Mutating an antibody Fv against ribosomal protein uS9

The target is small ribosomal subunit protein uS9 from Lawsonia intracellularis.

Target sequence: MSTEFNYATGRRKTAVARTRLYPGNGTIKINGRPLENYFPRKSLQMIIRQPLVHTKLLDKYDIKINVSGGGVSGQAEAVRHGISRALLEVNPELRSLLKPVGFLTRDARQKERKKYGLRAARAKYQYSKR

Starting Fv, with heavy (H:) and light (L:) chains each numbered sequentially: VH: QVQLVQSGAEVKKPGASVKVSCKASGYTFTKYAMHWVRQAPGQGLEWIGYISPNDGKTYYNQKFKNRVTMTRDTSTSTAYMELSRLRSEDTAVYYCARQTIDIETRSYFFDIWGQGTTLTVSS VL: DIQMTQSPSSLSASVGDRVTITCKASQSIYIYGYNELNWYQQKPGKAPKLLIYAASRLQSGVPSRFSGSGSGTDFTLTISPVQAEDFATYYCQQDLKYPLTFGAGTKLELK

In silico complex, binder last:
């Protein structure tokens, strides 16, 4: 049993993903099940893999995640967030890769709205006041 | 003046252990992963593994997993590699190397190396 | 594991020559637009020194007479023109998969 792992918690809405990175070769398990079994929709599998693809670490770690709360899409985003934060424990220099693409925020859509313009971010704020 | 300065040469008998140090200066020690690589006499380079200095977690080449321990002391900016149950084939120069990342290519490489520590294992 | 095969194992050259060193990976190391291939120079009794990363990107402070090319599995380091300080051993290294692996090296000797 390997006890060495990097750890972080990811969150999206009410979803929480406790994320552990182990030395390995790219296996991902969610709540004890293979990724493809827990998230059969391929678009969600891609969301979860994004931080590993972007940092070119997909085949270098095994990842075990315990996720709870929220819906299936929220859980996938919580897992992406958790993996991204756990990667910072592996190598803090990875912040330079993960931050600009929004993988270190609980809601990556906030980063995308600011990328397209400040008006979109202020529009969200205005709606929440209503 | 970014540099990595390693401890001096070691002579050991089979079955013993060795602990090599690597002191970093000129940069923020905890921001970069530290790798260890060895080179047997007349041979090429062999990757041993790395330690993340921030949280101290490690990743070892499976060849060494049960015999190598990497640690660090963030207060002295020093990484350590200990190799146990030494054999004659562990005779080599041991290097520490700082890993860094190029943002555009997202590629990893060793930009700064220690001077090397010679280990001789003989009866 | 990804095996890295270099050729030749040694070669002789004169100052001013153009030399090429090849490196072959046992599987493609091209991913997401770049090749995960580094070149290091090592002089006797010294630590390796990075020359090139991402197959073709020159490290800061490395002379432009060094260049790298190739993609997928086949890579080349070119030195033109060779200078007196370039007589050394050259290693390629892949960073696509763990364990990280190096070629066996190519020794460049003065003719």
């Amino acid at each position: 049993m390997s006890t060495e792992f990097n750890y972080a918690t990811g969150r999206r809405k009410t979803a929480v993903a406790r994320t552990r990175l182990y030395p390995g070769n790219g296996t991902i398990k969610i709540n004890g099940r293979p990724l493809e079994n827990y998230f059969p929709r391929k678009s969600l599998q891609m969301i979860i893999r994004q931080p590993l693809v972007h940092t070119k670490l997909l085949d270098k770690y095994d990842i075990k995640i315990n996720v709870s709360g929220g819906g299936v899409s929220g859980q996938a985003e919580a897992v992406r967030h958790g993996i991204s934060r756990a990667l910072l424990e592996v190598n803090p220099e990875l912040r330079s890769l993960l931050k600009p693409v929004g993988f270190l925020t609980r809601d990556a859509r906030q980063k995308e709205r600011k990328k397209y313009g400040l008006r979109a971010a202020r529009a969200k704020y205005q709606y929440s006041k209503r | 003046q970014v540099q990595l300065v390693q401890s001096g040469a070691e002579v050991k008998k089979p079955g013993a252990s060795v602990k090599v140090s690597c002191k970093a200066s000129g940069y923020t020690f905890t921001k970069y992963a530290m790798h260890w690589v060895r080179q047997a006499p007349g041979q090429g380079l062999e990757w041993i593994g790395y330690i993340s200095p921030n949280d101290g977690k490690t990743y070892y080449n499976q060849k060494f997993k049960n015999r190598v321990t990497m640690t660090r002391d963030t207060s002295t900016s020093t990484a350590y590699m200990e190799l146990s149950r030494l054999r004659s084939e562990d005779t080599a120069v041991y290097y520490c190397a700082r890993q860094t990342i190029d943002i555009e290519t997202r590629s990893y490489f060793f930009d700064i190396w220690g001077q090397g520590t010679t280990l001789t294992v003989s009866s | 594991d990804i095996q890295m095969t270099q050729s030749p194992s040694s070669l002789s050259a004169s100052v001013g020559d153009r030399v090429t060193i090849t490196c072959k990976a046992s599987q493609s190391i091209y991913i997401y637009g770049y090749n995960e291939l580094n070149w290091y120079q090592q002089k006797p009794g010294k630590a390796p020194k990075l020359l090139i990363y991402a197959a073709s990107r020159l490290q800061s402070g490395v002379p432009s007479r060094f260049s790298g090319s190739g993609s997928g599995t086949d890579f080349t380091l070119t030195i033109s023109p060779v200078q007196a300080e370039d007589f050394a051993t050259y290693y390629c290294q892949q960073d696509l998969k763990y364990p990280l692996t190096f070629g066996a090296g190519t020794k460049l000797e003065l003719k």

All structures and effects described here come from computation, and none has been measured.

The first candidate combines H:I101V, H:Y108I and L:Y32G, and is expected to reduce affinity sharply. In the starting design, H:I101 rests against E93 and L94 (target residues carry no prefix), H:Y108 against T55, L57 and L94, and L:Y32 against V53 and K56. All three side chains shrink, probably sacrificing packing, and no reliable pose emerges. The start remains the incumbent, the best design so far, on which each candidate is built.

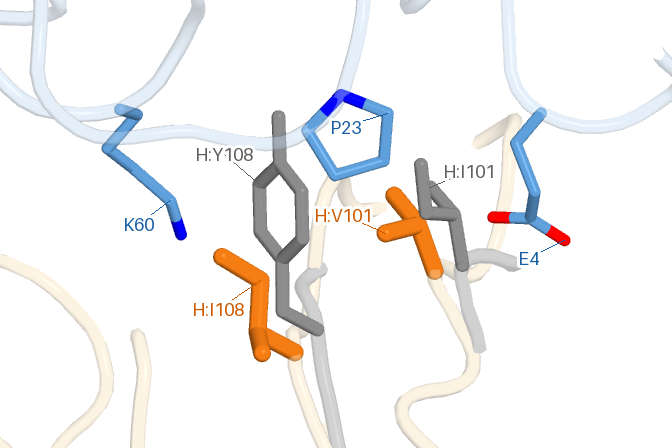
H:I101V and H:Y108I with E4, P23 and K60, showing the old binder overlaid on the new pose, old side chains gray, new ones orange and target residues blue. These views use one predicted model apiece and draw its polar contacts as dashes; some don't hold up in repeat predictions, and the text doesn't count them.

Pairing H:S52D with H:I101H is predicted to be strongly deleterious. H:S52 normally hydrogen-bonds to the backbone of E89 and V90. The new pose is uncertain, but aspartate would bring negative charge toward E89, and histidine may fit poorly against L94.

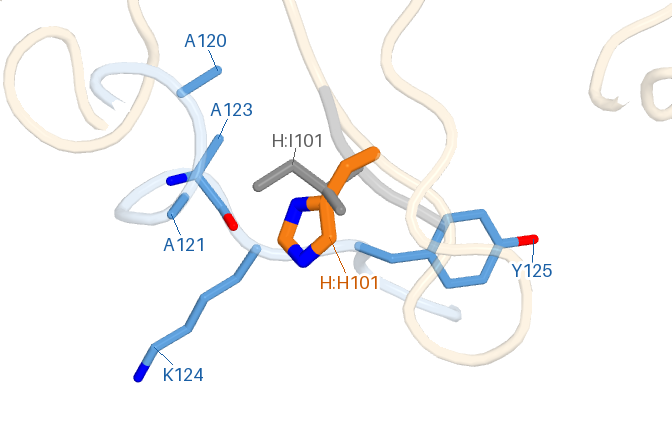
H:I101H in overlay, with A120, K124 and Y125.

H:K31G, H:R106G and L:D95F together are expected to reduce affinity greatly. They remove an arginine that hydrogen-bonds to target H54 and an aspartate that forms a salt bridge with K60, whereas H:K31 only grazes the target. No dependable pose results, and the blame cannot be divided.

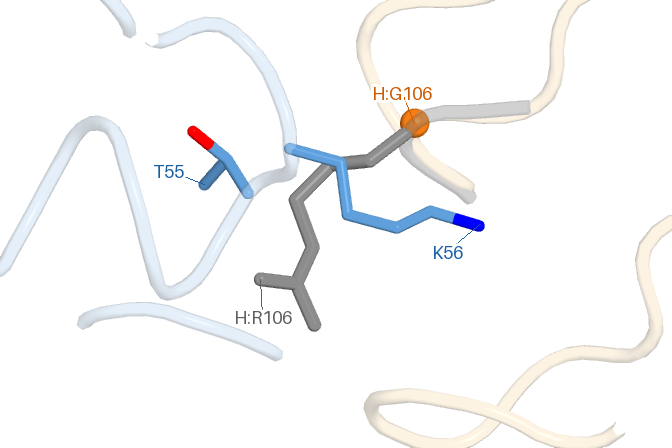
H:R106G in overlay, with T55 and K56.

The candidate carrying H:K57Y, H:Y59L and L:K97W is predicted to be highly deleterious. The original residues lie against E4 through N6, P23 and D59, respectively, and H:Y59 also hydrogen-bonds to the G24 backbone. Losing that tyrosine or adding bulk elsewhere could matter, but the complex cannot be modelled with confidence.

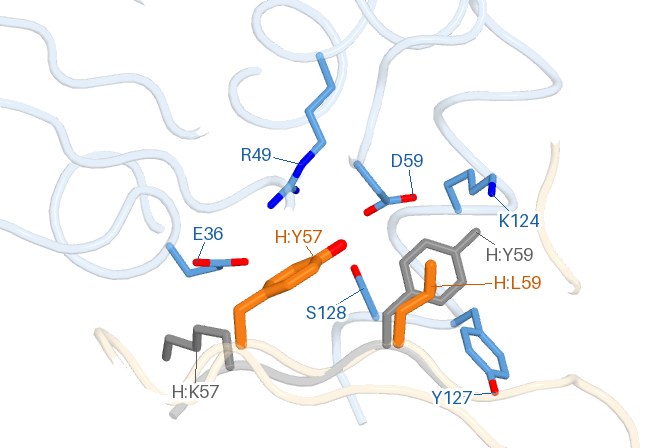
H:Y59L and H:K57Y in overlay, with R49, D59 and Y127.

With H:T100H, H:T105D and L:D95H, the predicted effect is deleterious. The heavy positions keep their hydrogen bonds to E93 and K56. L:H95 keeps its backbone bond to K60 but loses the salt bridge, while H:Y59 loses its bond to G24. Neither loss is isolated as the cause.

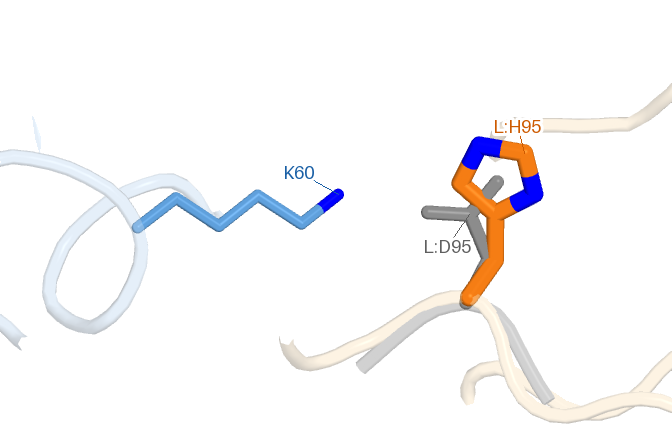
L:D95H beside K60.

H:K31V, H:D55T and L:I31Y are expected to enhance affinity, and this candidate becomes the incumbent. H:D55 holds a negative charge close to E89; uncharged threonine instead hydrogen-bonds to that residue's backbone, plausibly relieving repulsion. H:V31 gains packing and a backbone-to-backbone bond with E93, while L:Y31 preserves contact with K56. Any of the three may contribute.

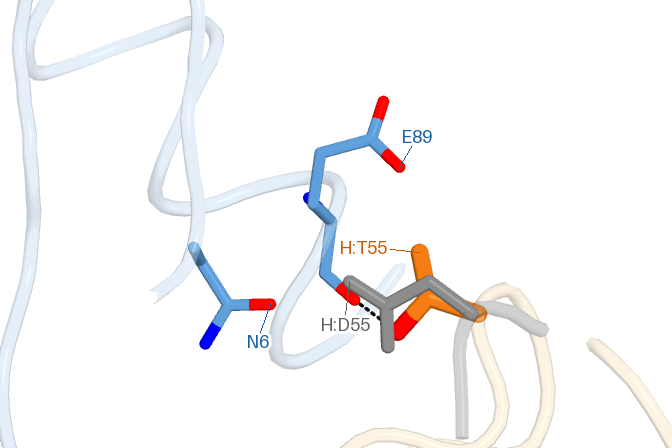
H:D55T with N6 and E89.

Combining H:T30L, H:K57S and L:K97F is predicted to be slightly beneficial, and all three carry forward. The serine replaces packing against N6 with a hydrogen bond. H:L30 still only brushes P92, and L:F97 lies against D59 like the lysine, so the source of the gain is unclear.

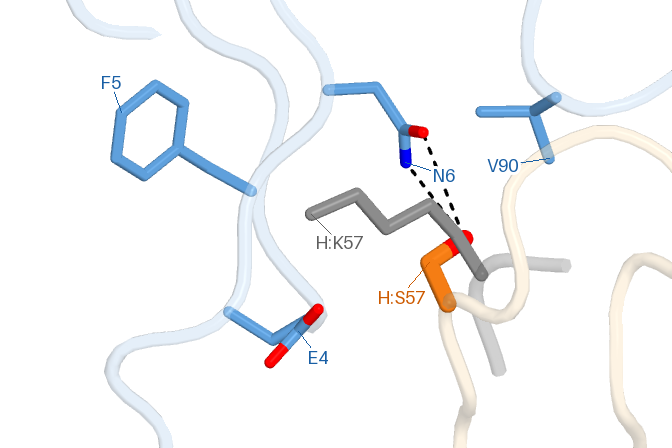
H:K57S with E4, F5, N6 and V90.

H:R106G with L:Y98F is expected to reduce affinity severely, leaving the pose unresolved. Glycine removes the arginine's reach to target H54, K56 and L97, while L:Y98, against K60, loses only a hydroxyl. The arginine is the likelier cause, though it is not tested alone.

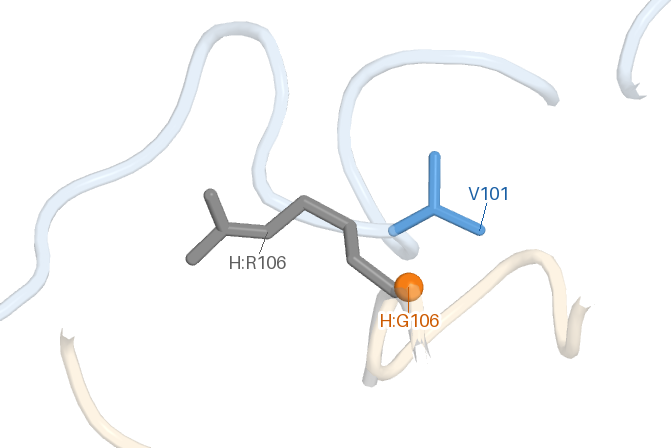
H:R106G in overlay, with V101.

The reversions H:V31K and H:S57K are expected to enhance affinity slightly, giving a new incumbent. H:K31 largely withdraws from E93, but H:K57 packs against N6 and hydrogen-bonds to the F5 backbone, and H:Q99 bonds to N91. This suggests that neither the valine nor the serine is essential to the earlier gains.

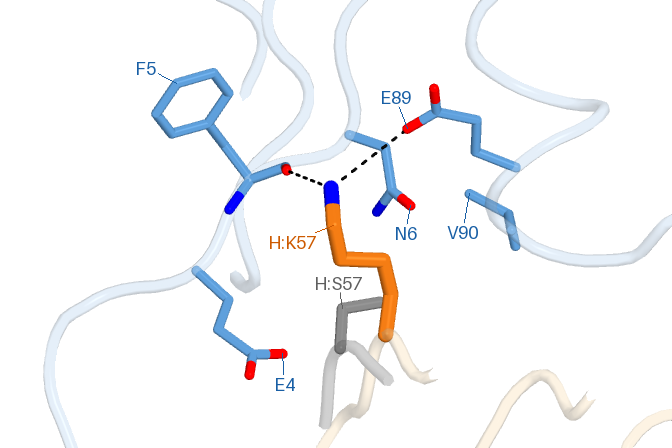
H:S57K with E4, F5 and N6.

H:K31I, L:Y32K and L:F97E are predicted to be strongly deleterious. The pose is unreliable, but charge offers a possible explanation: glutamate would face D59, and lysine would replace a ring resting on V53, not far from K56.

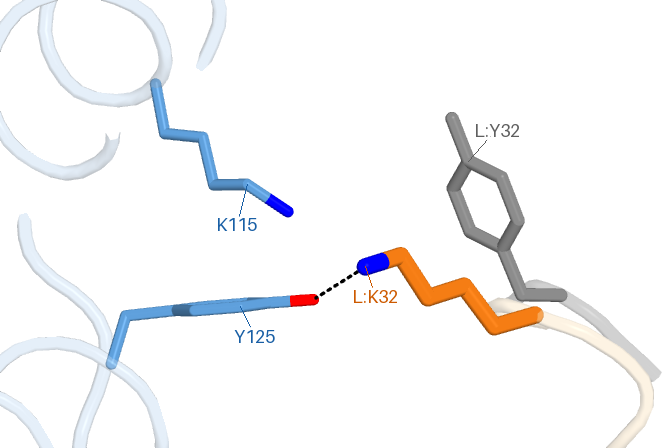
L:Y32K in overlay, with K115 and Y125.

For H:Y32H, H:A33L and L:Y31F, the predicted effect is beneficial, and all three mutations are kept. Histidine adds a hydrogen bond to E93. Leucine reaches V90 and N91, where alanine hardly makes contact, and phenylalanine adds L58 to the contacts with V53 and K56. Fuller nonpolar packing may help, though no mutation earns sole credit.

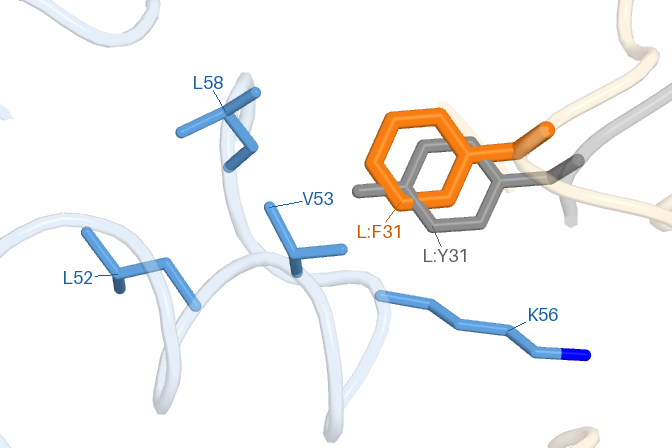
L:Y31F with V53, K56 and L58.

H:K31R, H:K57N and H:Y59K are expected to reduce affinity. Arginine retains E93 and asparagine bonds to N6, but H:K59 keeps only P23. The tyrosine's packing against K60 and Y61 and its bonds to the G24 and K60 backbones disappear, probably the main cost.

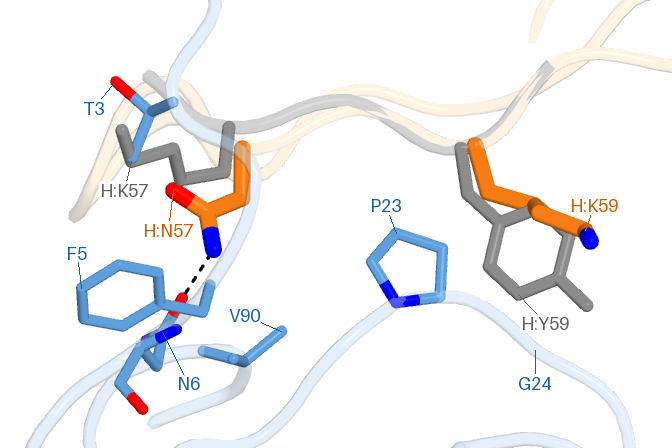
H:K57N and H:Y59K in overlay, with N6, P23 and G24.

Together, H:S52N, H:K57S and H:Q99R are predicted to be neutral, so the incumbent stays. H:N52 bonds to the backbone of E89 instead of V90, and H:S57 bonds to N6. H:R99 puts positive charge near K60, perhaps offsetting any gain.

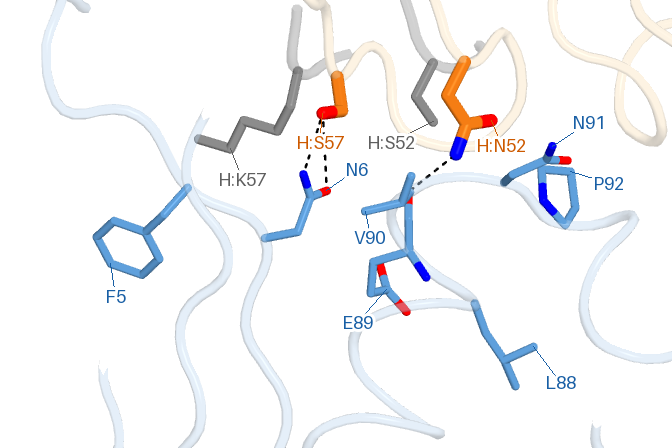
H:S52N and H:K57S with N6, E89 and V90.

H:K31G, L:F31Y and L:D95Y are expected to leave affinity about unchanged and are not kept. Glycine preserves the backbone bond to E93, and L:Y31 still meets K56 and L58. The K60 salt bridge disappears, suggesting that it is dispensable here or offset by new contacts with Y127 and K129.

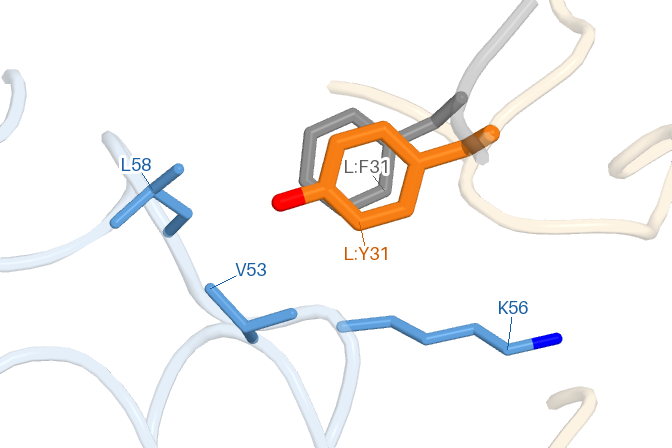
L:F31Y with V53, K56 and L58.

The pair H:Q99N and H:S107Q is predicted to be neutral and is set aside. H:N99 remains at the fringe of N91 and E93, while H:Q107 gives up a hydrogen bond to K56, apparently at little net cost.

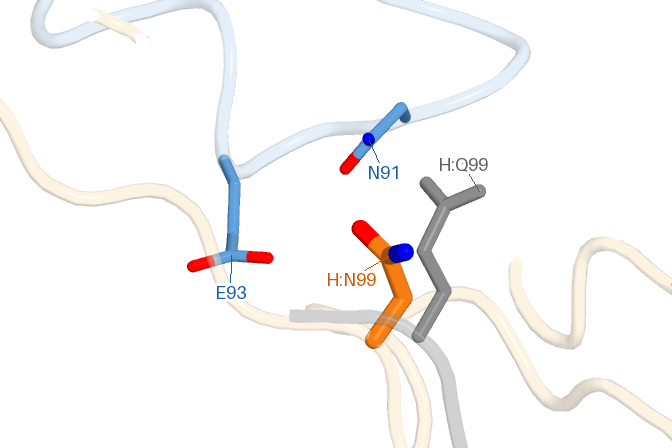
H:Q99N with N91 and E93.

With H:I103L, L:F31Y and L:D95W, the predicted effect is neutral, and the incumbent stands. Leucine keeps the S96 contact, and tyrosine bonds to the V53 backbone. Tryptophan scarcely meets K60, so losing the salt bridge is again tolerated.

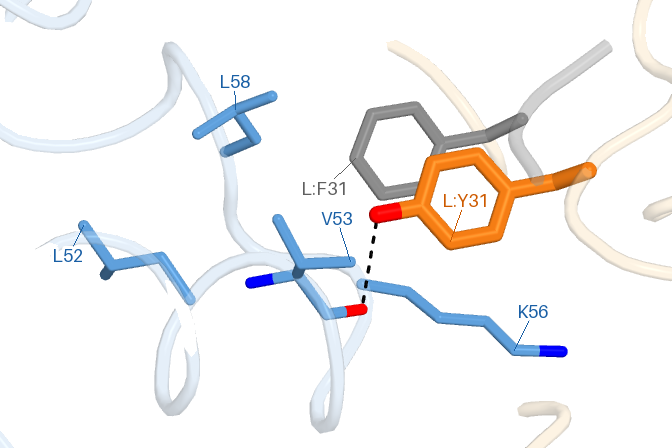
L:F31Y with L52, V53, K56 and L58.

H:L30T, H:K57M and H:I103L are expected to have little effect on affinity and are dropped. H:T30 only skims P92, methionine spreads across N6, P23, Y61 and V90, and H:L103 adds L97. Lost hydrogen bonds from H:Y50 to Y61 and H:Y59 to G24 may cancel the extra packing.

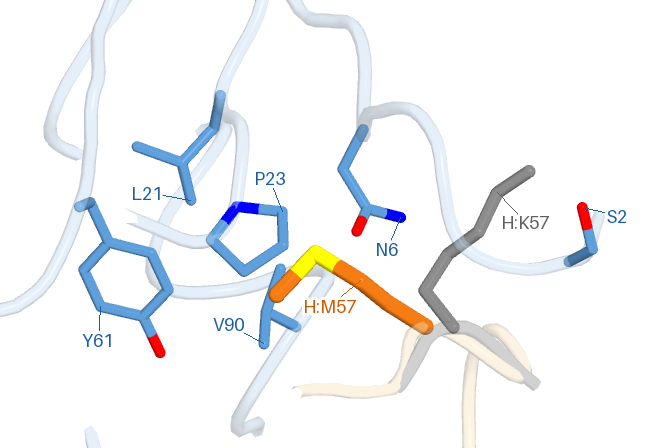
H:K57M in overlay, with N6, P23, Y61 and V90.

H:I103V, L:Y34D and L:Y98D are predicted to be deleterious. Valine shifts from S96 to L97, and the aspartates form salt bridges with K56 and K60, respectively. These contacts do not explain the decline, although stripping water from new charges may cost more than the bridges return.

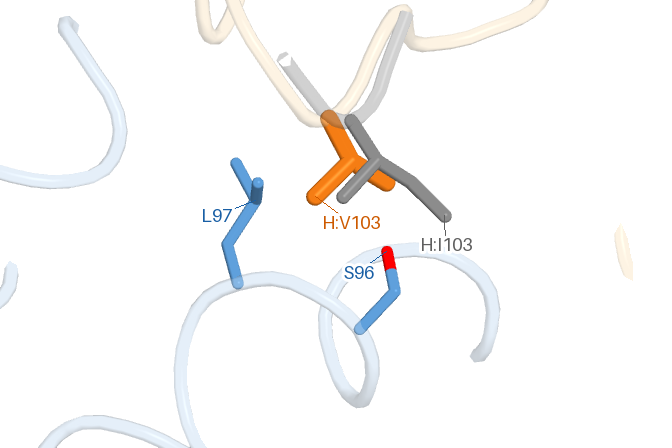
H:I103V in overlay, with S96 and L97.

The best design overall carries H:T30L, H:Y32H, H:A33L, H:D55T, L:I31F and L:K97F, which together are expected to enhance affinity greatly over the start.

Final Fv: VH: QVQLVQSGAEVKKPGASVKVSCKASGYTFLKHLMHWVRQAPGQGLEWIGYISPNTGKTYYNQKFKNRVTMTRDTSTSTAYMELSRLRSEDTAVYYCARQTIDIETRSYFFDIWGQGTTLTVSS VL: DIQMTQSPSSLSASVGDRVTITCKASQSIYFYGYNELNWYQQKPGKAPKLLIYAASRLQSGVPSRFSGSGSGTDFTLTISPVQAEDFATYYCQQDLFYPLTFGAGTKLELK

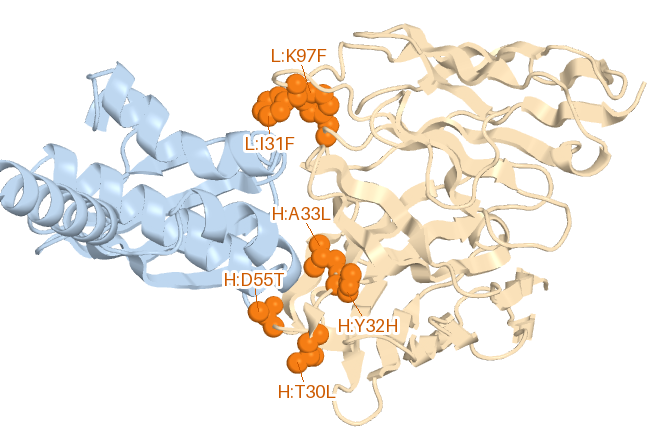
The final complex, with the target pale blue, the binder pale orange and side chains that differ from the start as orange spheres.

The predictions favor a binder that covers the target's nonpolar patches: H:L33 against V90, H:I101 and H:Y108 against L94, and aromatic rings at L:31 and L:32 against V53. They also favor uncharged H:T55 beside E89, hydrogen-bonding H:H32 at E93, H:Y59 spanning P23 to Y61, and H:R106 reaching target H54. L:E36 and L:D95 pair with K56 and K60, though the first is never varied and the second is sometimes replaceable. H:31 and H:57 accept several side chains.

Because every candidate combines mutations, these preferences are inferences. The predictions argue against shrinking the main packing residues, replacing H:Y59 or H:R106, placing acids near E89 or D59, and assuming that extra salt bridges will improve on aromatic side chains.